Antibody Fv substitutions against an Imm8 family immunity protein

Target, an Imm8 family immunity protein from Bacillaceae: MSLEIKDYDASGFLEIEELHNLKYEGDIEFHFYLTLTIGNKGTDSGDLFSILVMTPMANQDYSINKHEKHYLIKYGDNWETIYNSLSEIVKSCSADSWAESVRKLSKHFRWEYEGIR

Starting Fv: VH: EVQLQESGPSLVKPSQTLSLTCSVTGDSITRSWYSWIRKFPGNKLEYMGYISKSGVEFYHPSLKSRISITRDTSKNQYYLQLNSVTTEDTATYYCARRNPVYWGQGTSVTVSS VL: DIVLTQSPATLSVTPGDSVSLSCRASQSGILFLHWYQQKSHESPRLLIKYANKLLSGIPSRFSGSGSGTDFTLSINSVETEDFGMYFCQQQEYWEFTFGGGTKLEIK

Predicted structure:
């Protein structure tokens, strides 16, 4: 399979432009959930996956970190670099079957059917 | 500026399918995630499900066996179908943009013989 | 499923009173909790996001607090336009759920 991110949405942003204008310069700490639809390239189908995206100082706060699966924002990151990093992780989880691909994805993301299927 | 308008029947008989339309203006339904929410008599709210920018659907587990959310991007509309309704499906139905949240005005639906 | 329990179900007050509305989550570690107001014959209106961030245009008499499991909406000196329904909503992962609501009514 050749996995890709089909689309995304973020928790708590009022406008998508807040996400797309995101820049981390070490001055403001933040965190959010990013919900991704991930599926095989060339299909219109996918499953929901979630990841907590955090700045370094937010990650040091245990009440935020919660030992959840997360992406740690690096100094100098913007939305494009964050998206590209996540896209490379998703592509690296490609396997011969959907079941194996999801098993790999679930090491990085929370899967909508995690613990239920 | 985005506007959402629900339309459909105000009365549906038990065991029939409830079909509602959300007409969206001021935004393309392919640029945001869009949802259906209902408010029961007694003011309880239930998030029913949504359709993503790419057309991937999510449904509340209690409804999954009888709900369908679809869209027509050429009309900039999305739809709710709820099969096998009972009087317990009597509610005000809202369409909404998921994030940032923007609610339609709602449409009242009664399920009665 | 994350269940949100709001209390009290109904709160009867005189304009000028200060009140607190409770929302309790069935699971700990809630990061994103929001408060909505719904007046009669209106759509719900977002008041507070992320437990304590007041939206632009919402009166400063509204405030939110709490984290993790227990959240509070406070109204200092209730005004007549404040009567109506108040809902908490969580936005963890891909799920959205609402509390059962608190009705704020005139005594």
């Amino acid at each position: 399979m050749s996995l890709e991110i089909k689309d995304y949405d973020a928790s708590g942003f009022l406008e998508i432009e807040e996400l797309h204008n995101l820049k981390y310069e070490g001055d403001i700490e933040f965190h959010f959930y990013l919900t991704l639809t991930i599926g095989n390239k060339g299909t219109d189908s996918g499953d929901l996956f979630s990841i907590l995206v955090m700045t370094p100082m937010a990650n040091q706060d245990y009440s935020i970190n919660k030992h959840e699966k997360h992406y740690l924002i690096k100094y100098g990151d913007n939305w494009e670099t964050i998206y590209n990093s996540l896209s490379e992780i998703v592509k690296s989880c490609s396997a011969d079957s959907w079941a194996e691909s999801v098993r790999k994805l679930s090491k990085h993301f929370r899967w909508e059917y995690e613990g239920i299927r | 500026e985005v506007q959402l308008q629900e339309s459909g029947p105000s009365l549906v008989k038990p065991s029939q399918t409830l079909s509602l339309t959300c007409s969206v203006t001021g935004d393309s339904i392919t640029r945001s995630w869009y949802s259906w929410i209902r408010k029961f008599p007694g003011n309880k709210l239930e998030y029913m499900g949504y359709i993503s920018k790419s057309g991937v659907e999510f449904y509340h587990p209690s409804l999954k066996s009888r709900i369908s959310i679809t869209r027509d991007t050429s009309k900039n509309q999305y739809y709710l179908q709820l099969n096998s309704v009972t009087t317990e499906d009597t509610a005000t139905y809202y369409c909404a943009r998921r994030n940032p949240v923007y609610w339609g005005q709602g449409t009242s639906v009664t399920v009665s013989s | 499923d994350i269940v949100l329990t709001q209390s009290p179900a109904t709160l009867s007050v005189t304009p000028g009173d200060s009140v607190s509305l409770s929302c309790r989550a069935s699971q700990s570690g809630i990061l994103f909790l929001h408060w909505y107001q719904q007046k009669s014959h209106e759509s719900p209106r977002l008041l507070i996001k992320y437990a304590n961030k007041l939206l632009s245009g919402i009166p400063s008499r509204f405030s939110g607090s709490g984290s993790g499991t227990d959240f509070t909406l406070s109204i200092n000196s209730v005004e007549t336009e404040d009567f109506g329904m108040y809902f908490c909503q969580q936005q963890e992962y891909w799920e959205f759920t609402f509390g059962g609501g608190t009705k704020l009514e005139i005594k």

The starting Fv covers a largely β-strand face of the target. Its heavy chain meets target Asp7, Asp9 and Leu48, while its light chain lies over Tyr33, Ser50 and the Arg110 to Glu112 loop. Both reach the loop from Gly12 to Glu15. Numbering is sequential along each chain, and residues without a heavy-chain or light-chain label are the target's.

Nothing here is measured; all structures and effects are predicted. Each variant is built on and compared with the reference, the best design up to that point.

With light-chain Glu92Asp, the binder is predicted to outperform the reference. Glutamate packs against and hydrogen-bonds to Tyr33 and forms a salt bridge with Lys66, whereas the shorter aspartate only grazes Tyr33. These losses do not explain the gain, though light-chain Trp94 newly reaches Phe49. The variant becomes the reference.

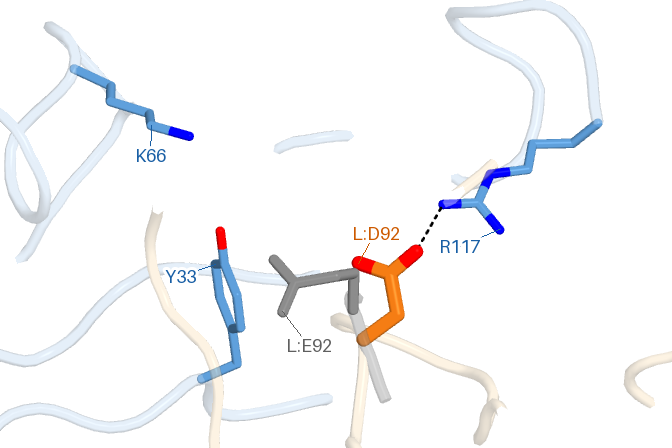
Light-chain Glu92Asp near Tyr33, Lys66 and Arg117, with the old side chain gray, the new one orange and target residues blue. Only one of the repeated predictions is pictured each time, with dashes for its possible hydrogen bonds; some don't hold up in repeat predictions, and the text doesn't count them.

Computationally, the binder carrying light-chain Trp94Phe compares favorably with the reference. Tryptophan sits against Leu48, Phe49, Ser50, Arg110, Trp111 and Glu112. Phenylalanine keeps all these neighbors and adds Thr35, so the smaller ring may seat better in this partly hydrophobic patch. The substitution is carried forward.

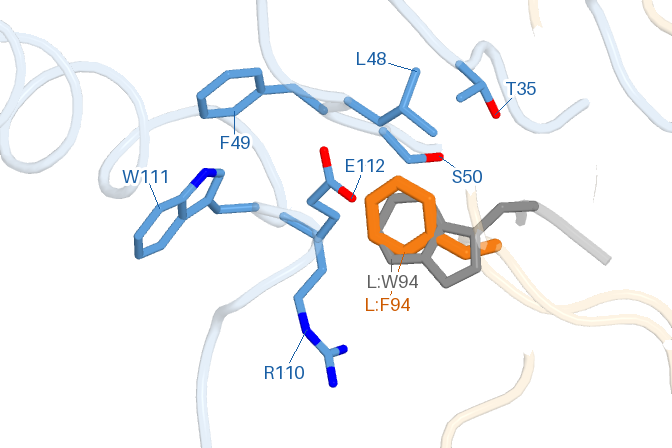
Light-chain Trp94Phe among Thr35, Leu48, Phe49, Ser50 and Arg110 to Glu112.

Given heavy-chain Tyr50Trp, the variant is expected to fall short of the reference in binding. Either ring rests on Leu48, so the extra bulk finds no new partner. It may nudge the Fv instead, since heavy-chain Pro100 and light-chain Leu55 both lose Leu14.

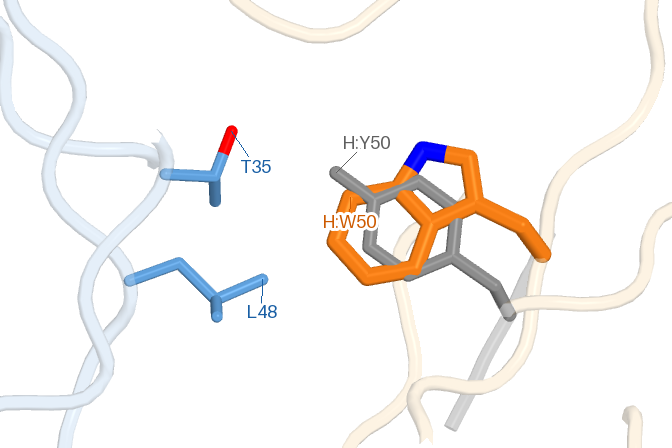
Heavy-chain Tyr50Trp beside Thr35 and Leu48.

If heavy-chain Val56Ser is made, the binder is predicted to bind about equally well. Valine packs against Thr37, Gly46 and Leu48. Serine gives up Thr37, keeps Leu48 and hydrogen-bonds to the Gly46 backbone, apparently an even trade. Valine stays.

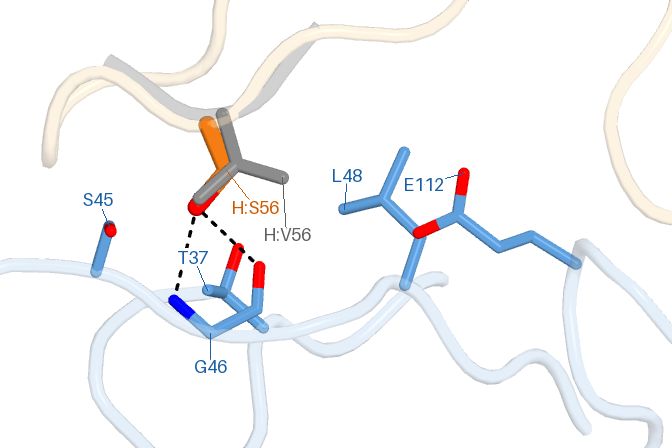
Heavy-chain Val56Ser near Thr37, Gly46 and Leu48.

What light-chain Gly29Ser does to modelled binding is essentially nothing. Glycine just brushes His67, and serine makes no lasting contact, suggesting that this position contributes little. The reference is unchanged.

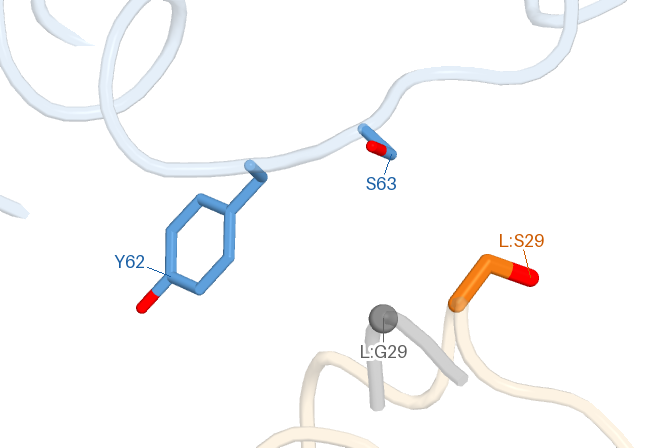
Light-chain Gly29Ser near Tyr62 and Ser63.

For light-chain Leu31Val, predicted affinity is maintained. The shorter valine exchanges packing on Leu52 and Tyr62 for packing on Tyr33, while the backbone hydrogen bond to His31 survives. Either aliphatic side chain seems to find a hydrophobic partner, and leucine is retained.

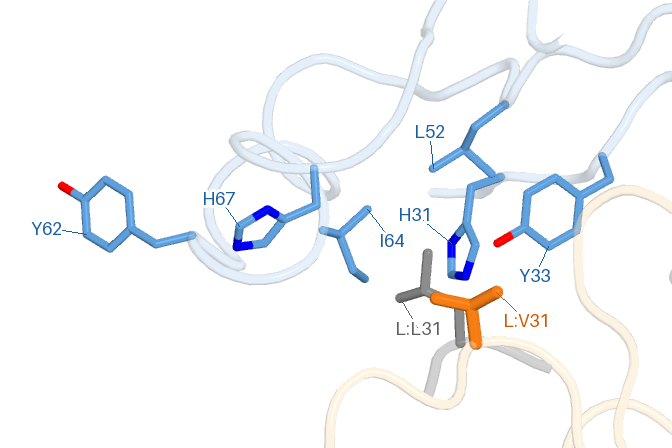
Light-chain Leu31Val among His31, Tyr33, Leu52 and Tyr62.

With heavy-chain Asn99Gly, the binder is predicted to underperform the reference by a wide margin. Asparagine hydrogen-bonds to the backbone of Ala10 and Phe13, while glycine, having no side chain, only skims Phe13. Heavy-chain Trp33 also loses its hold on Asp7. The amide probably anchors CDR-H3, and glycine may loosen the loop as well.

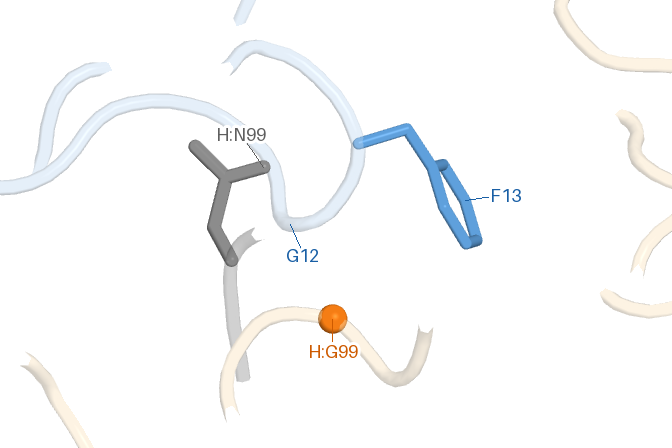
Heavy-chain Asn99Gly near Gly12 and Phe13, with the old binder laid onto the new pose.

In the computed comparison, the binder carrying light-chain Tyr93Leu binds much like the reference. Leucine preserves the packing on Tyr33, Ser50 and Arg110 and the backbone hydrogen bonds to Thr35 and Ser50. It loses tyrosine's reach to Ile51 and Lys69, including a hydrogen bond to the Lys69 backbone. Those outer contacts look dispensable, though tyrosine remains in the reference.

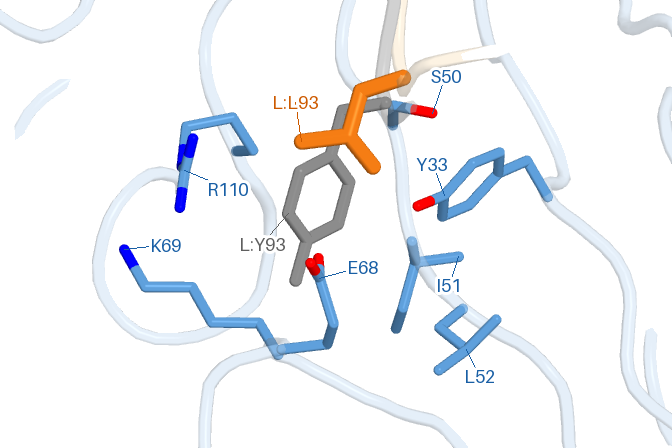
Light-chain Tyr93Leu among Tyr33, Ser50, Ile51, Lys69 and Arg110.

Given light-chain Gln91Asp, the variant is expected to roughly equal the reference. Glutamine has only glancing contact with Ser11 and Tyr33, while aspartate hydrogen-bonds to the Gly12 backbone. The cost of moving a charge out of water may cancel that gain. The substitution is not kept.

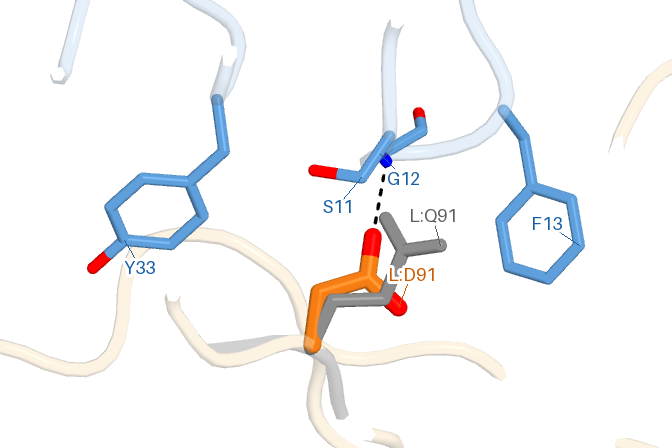
Light-chain Gln91Asp near Ser11, Gly12, Phe13 and Tyr33.

If light-chain Ile30Leu and Gln91His are made together, the binder is predicted to bind better. Neither residue at light-chain position 30 holds a steady contact. Histidine packs on Ser11, which glutamine hardly reaches, and hydrogen-bonds to the Gly12 backbone. Aspartate makes a bond to that backbone without benefit, so ring packing may matter, but the effects of the paired substitutions cannot be separated. Both enter the reference.

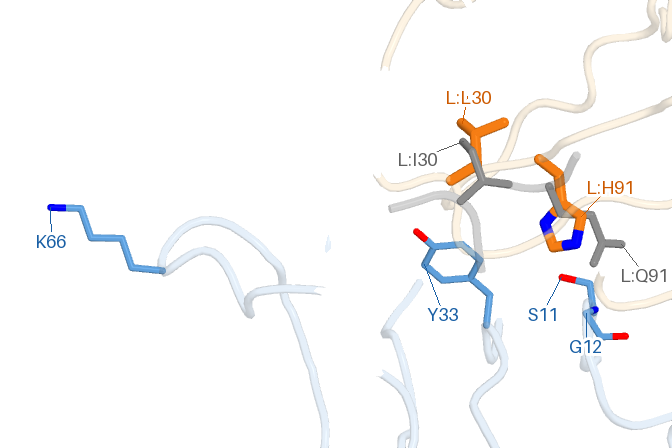
Light-chain Ile30Leu and Gln91His with Ser11, Gly12, Tyr33 and Lys66.

The effect of heavy-chain Phe58Tyr on modelled binding is negligible. Tyrosine keeps the ring on Leu48 and extends to Glu112, but its hydroxyl gains no hydrogen bond to the target, which may be why it adds so little. Phenylalanine stays.

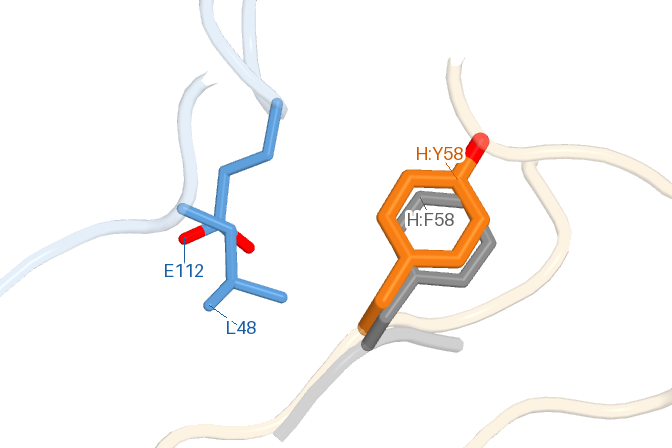
Heavy-chain Phe58Tyr beside Leu48 and Glu112.

For heavy-chain Val101Tyr, predicted affinity worsens. Valine has no persistent contact, and tyrosine reaches Phe13 and Leu14. However, light-chain Tyr50 loses Phe13 and light-chain Phe32 loses Gly12. The new ring appears to compete with the light chain for the same target loop.

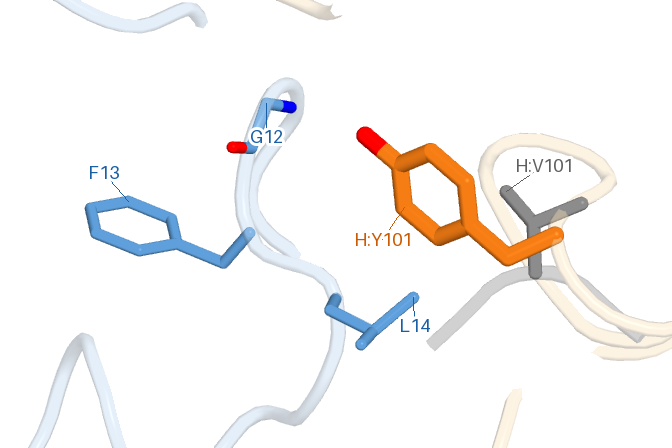
Heavy-chain Val101Tyr beside Gly12, Phe13 and Leu14.

With heavy-chain Phe58Leu, the binder is predicted to underperform the reference. Leucine still touches Leu48, while nearby heavy-chain Val56 loses Asp47. Since tyrosine is tolerated here, a flat aromatic face probably covers Leu48 better than a branched side chain does.

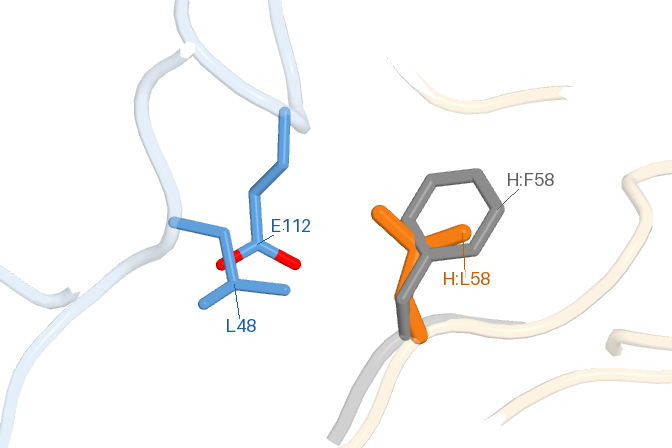
Heavy-chain Phe58Leu beside Leu48 and Glu112.

Computationally, the binder carrying light-chain Phe94Asp compares very unfavorably with the reference. All the ring's packing, from Thr35 and Leu48 across to Trp111 and Glu112, disappears, and aspartate forms no stable contact in its place. Heavy-chain Trp33 also loses its hydrogen bond to Asp7. A small carboxylate is probably unable to fill this patch and may be repelled by Glu112.

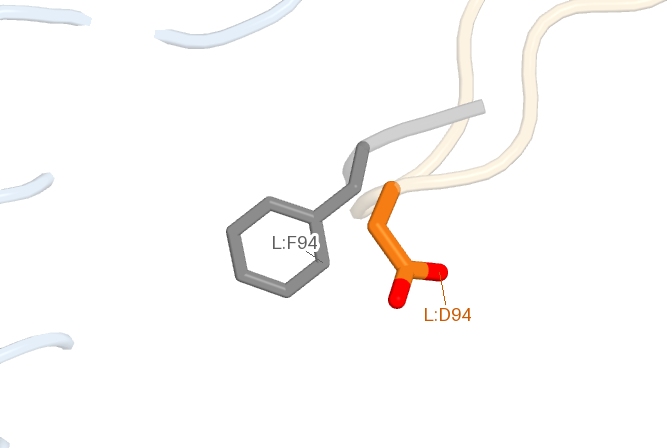
Light-chain Phe94Asp, with the old binder laid onto the new pose and no target residue close enough to be drawn.

Given light-chain Phe96Leu, the variant is expected to bind less well than the reference. Phenylalanine only grazes Ser11 and leucine makes no steady contact, so direct contacts explain little. This position typically lies between the variable domains, and the ring may support the surrounding loops, whose contacts shift when it is removed.

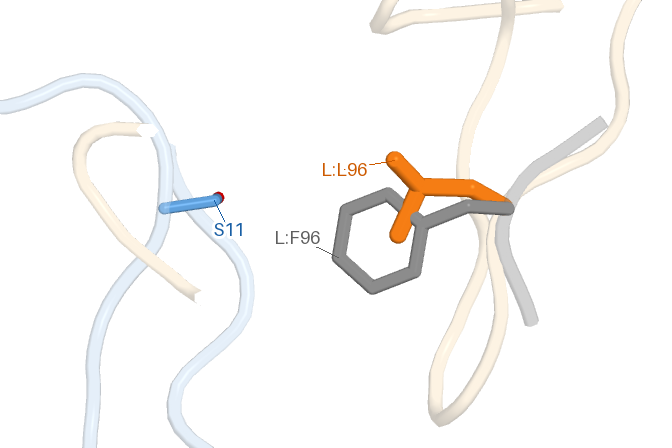
Light-chain Phe96Leu near Ser11.

If heavy-chain Trp33Tyr is made, the binder is predicted to bind worse. Tyrosine keeps the hydrogen bond to Asp7 and the packing on Asp7, Tyr8, Asp9 and Thr35, and adds a hydrogen bond to Thr37. Unlike tryptophan it misses Leu48, which heavy-chain Phe58 also loses. The added polar contact seems a poor exchange for that hydrophobic cover.

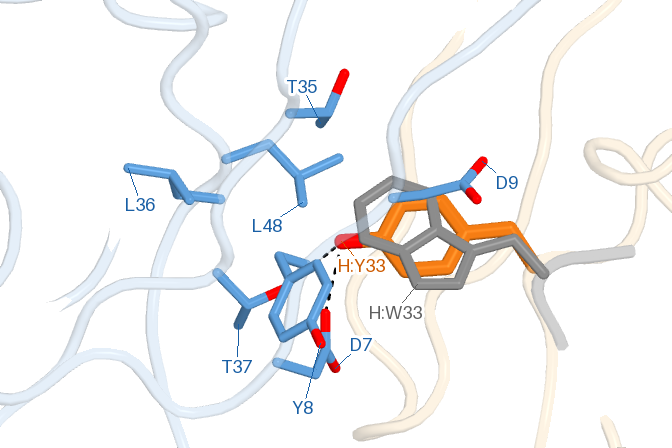
Heavy-chain Trp33Tyr among Asp7, Tyr8, Asp9, Thr35, Thr37 and Leu48.

The best design overall carries light-chain Ile30Leu, Gln91His, Glu92Asp and Trp94Phe, with the heavy chain unchanged. It is predicted to bind far better than the starting Fv, and its interface is modelled with confidence.

Final Fv: VH: EVQLQESGPSLVKPSQTLSLTCSVTGDSITRSWYSWIRKFPGNKLEYMGYISKSGVEFYHPSLKSRISITRDTSKNQYYLQLNSVTTEDTATYYCARRNPVYWGQGTSVTVSS VL: DIVLTQSPATLSVTPGDSVSLSCRASQSGLLFLHWYQQKSHESPRLLIKYANKLLSGIPSRFSGSGSGTDFTLSINSVETEDFGMYFCQQHDYFEFTFGGGTKLEIK

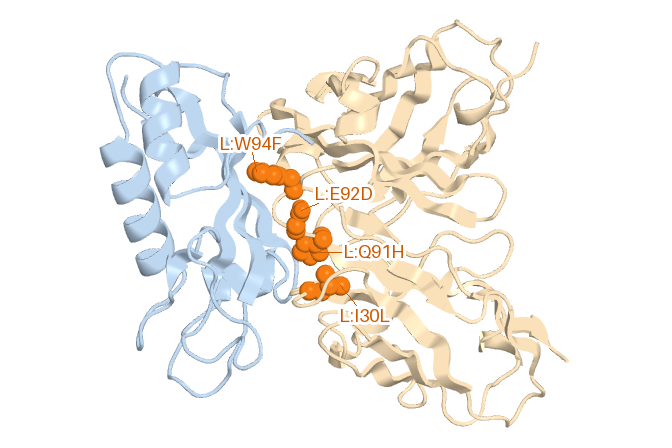
The final complex, with the target pale blue, the binder pale orange and side chains that differ from the start as orange spheres.

Against this target, the predictions favor aromatic cover on and around Leu48. Light-chain position 94 does best with phenylalanine, ahead of tryptophan. Heavy-chain position 33 prefers tryptophan, which spans Asp7 to Leu48, heavy-chain position 58 takes phenylalanine or tyrosine, and heavy-chain position 50 prefers tyrosine to tryptophan.

The predictions also favor polar partners along Asp7 to Gly12. Heavy-chain Asn99 bonds to the target backbone, and its replacement by glycine is among the costliest changes. Heavy-chain Ser52 and Ser54 bond to Asp7, and heavy-chain Arg98 pairs with Asp9, although these positions are untested. Light-chain His91, introduced with light-chain Leu30, fits against Ser11 and Gly12, and aspartate is preferred to glutamate at light-chain position 92.

Light-chain positions 29, 31 and 93 and heavy-chain position 56 tolerate the substitutions tried. The predictions argue most strongly against aspartate at light-chain position 94 and glycine at heavy-chain position 99. They also discourage swapping the rings of heavy-chain Phe58 or light-chain Phe96 for leucine, and placing a bulky ring at heavy-chain position 101, where new contacts come at the expense of existing ones.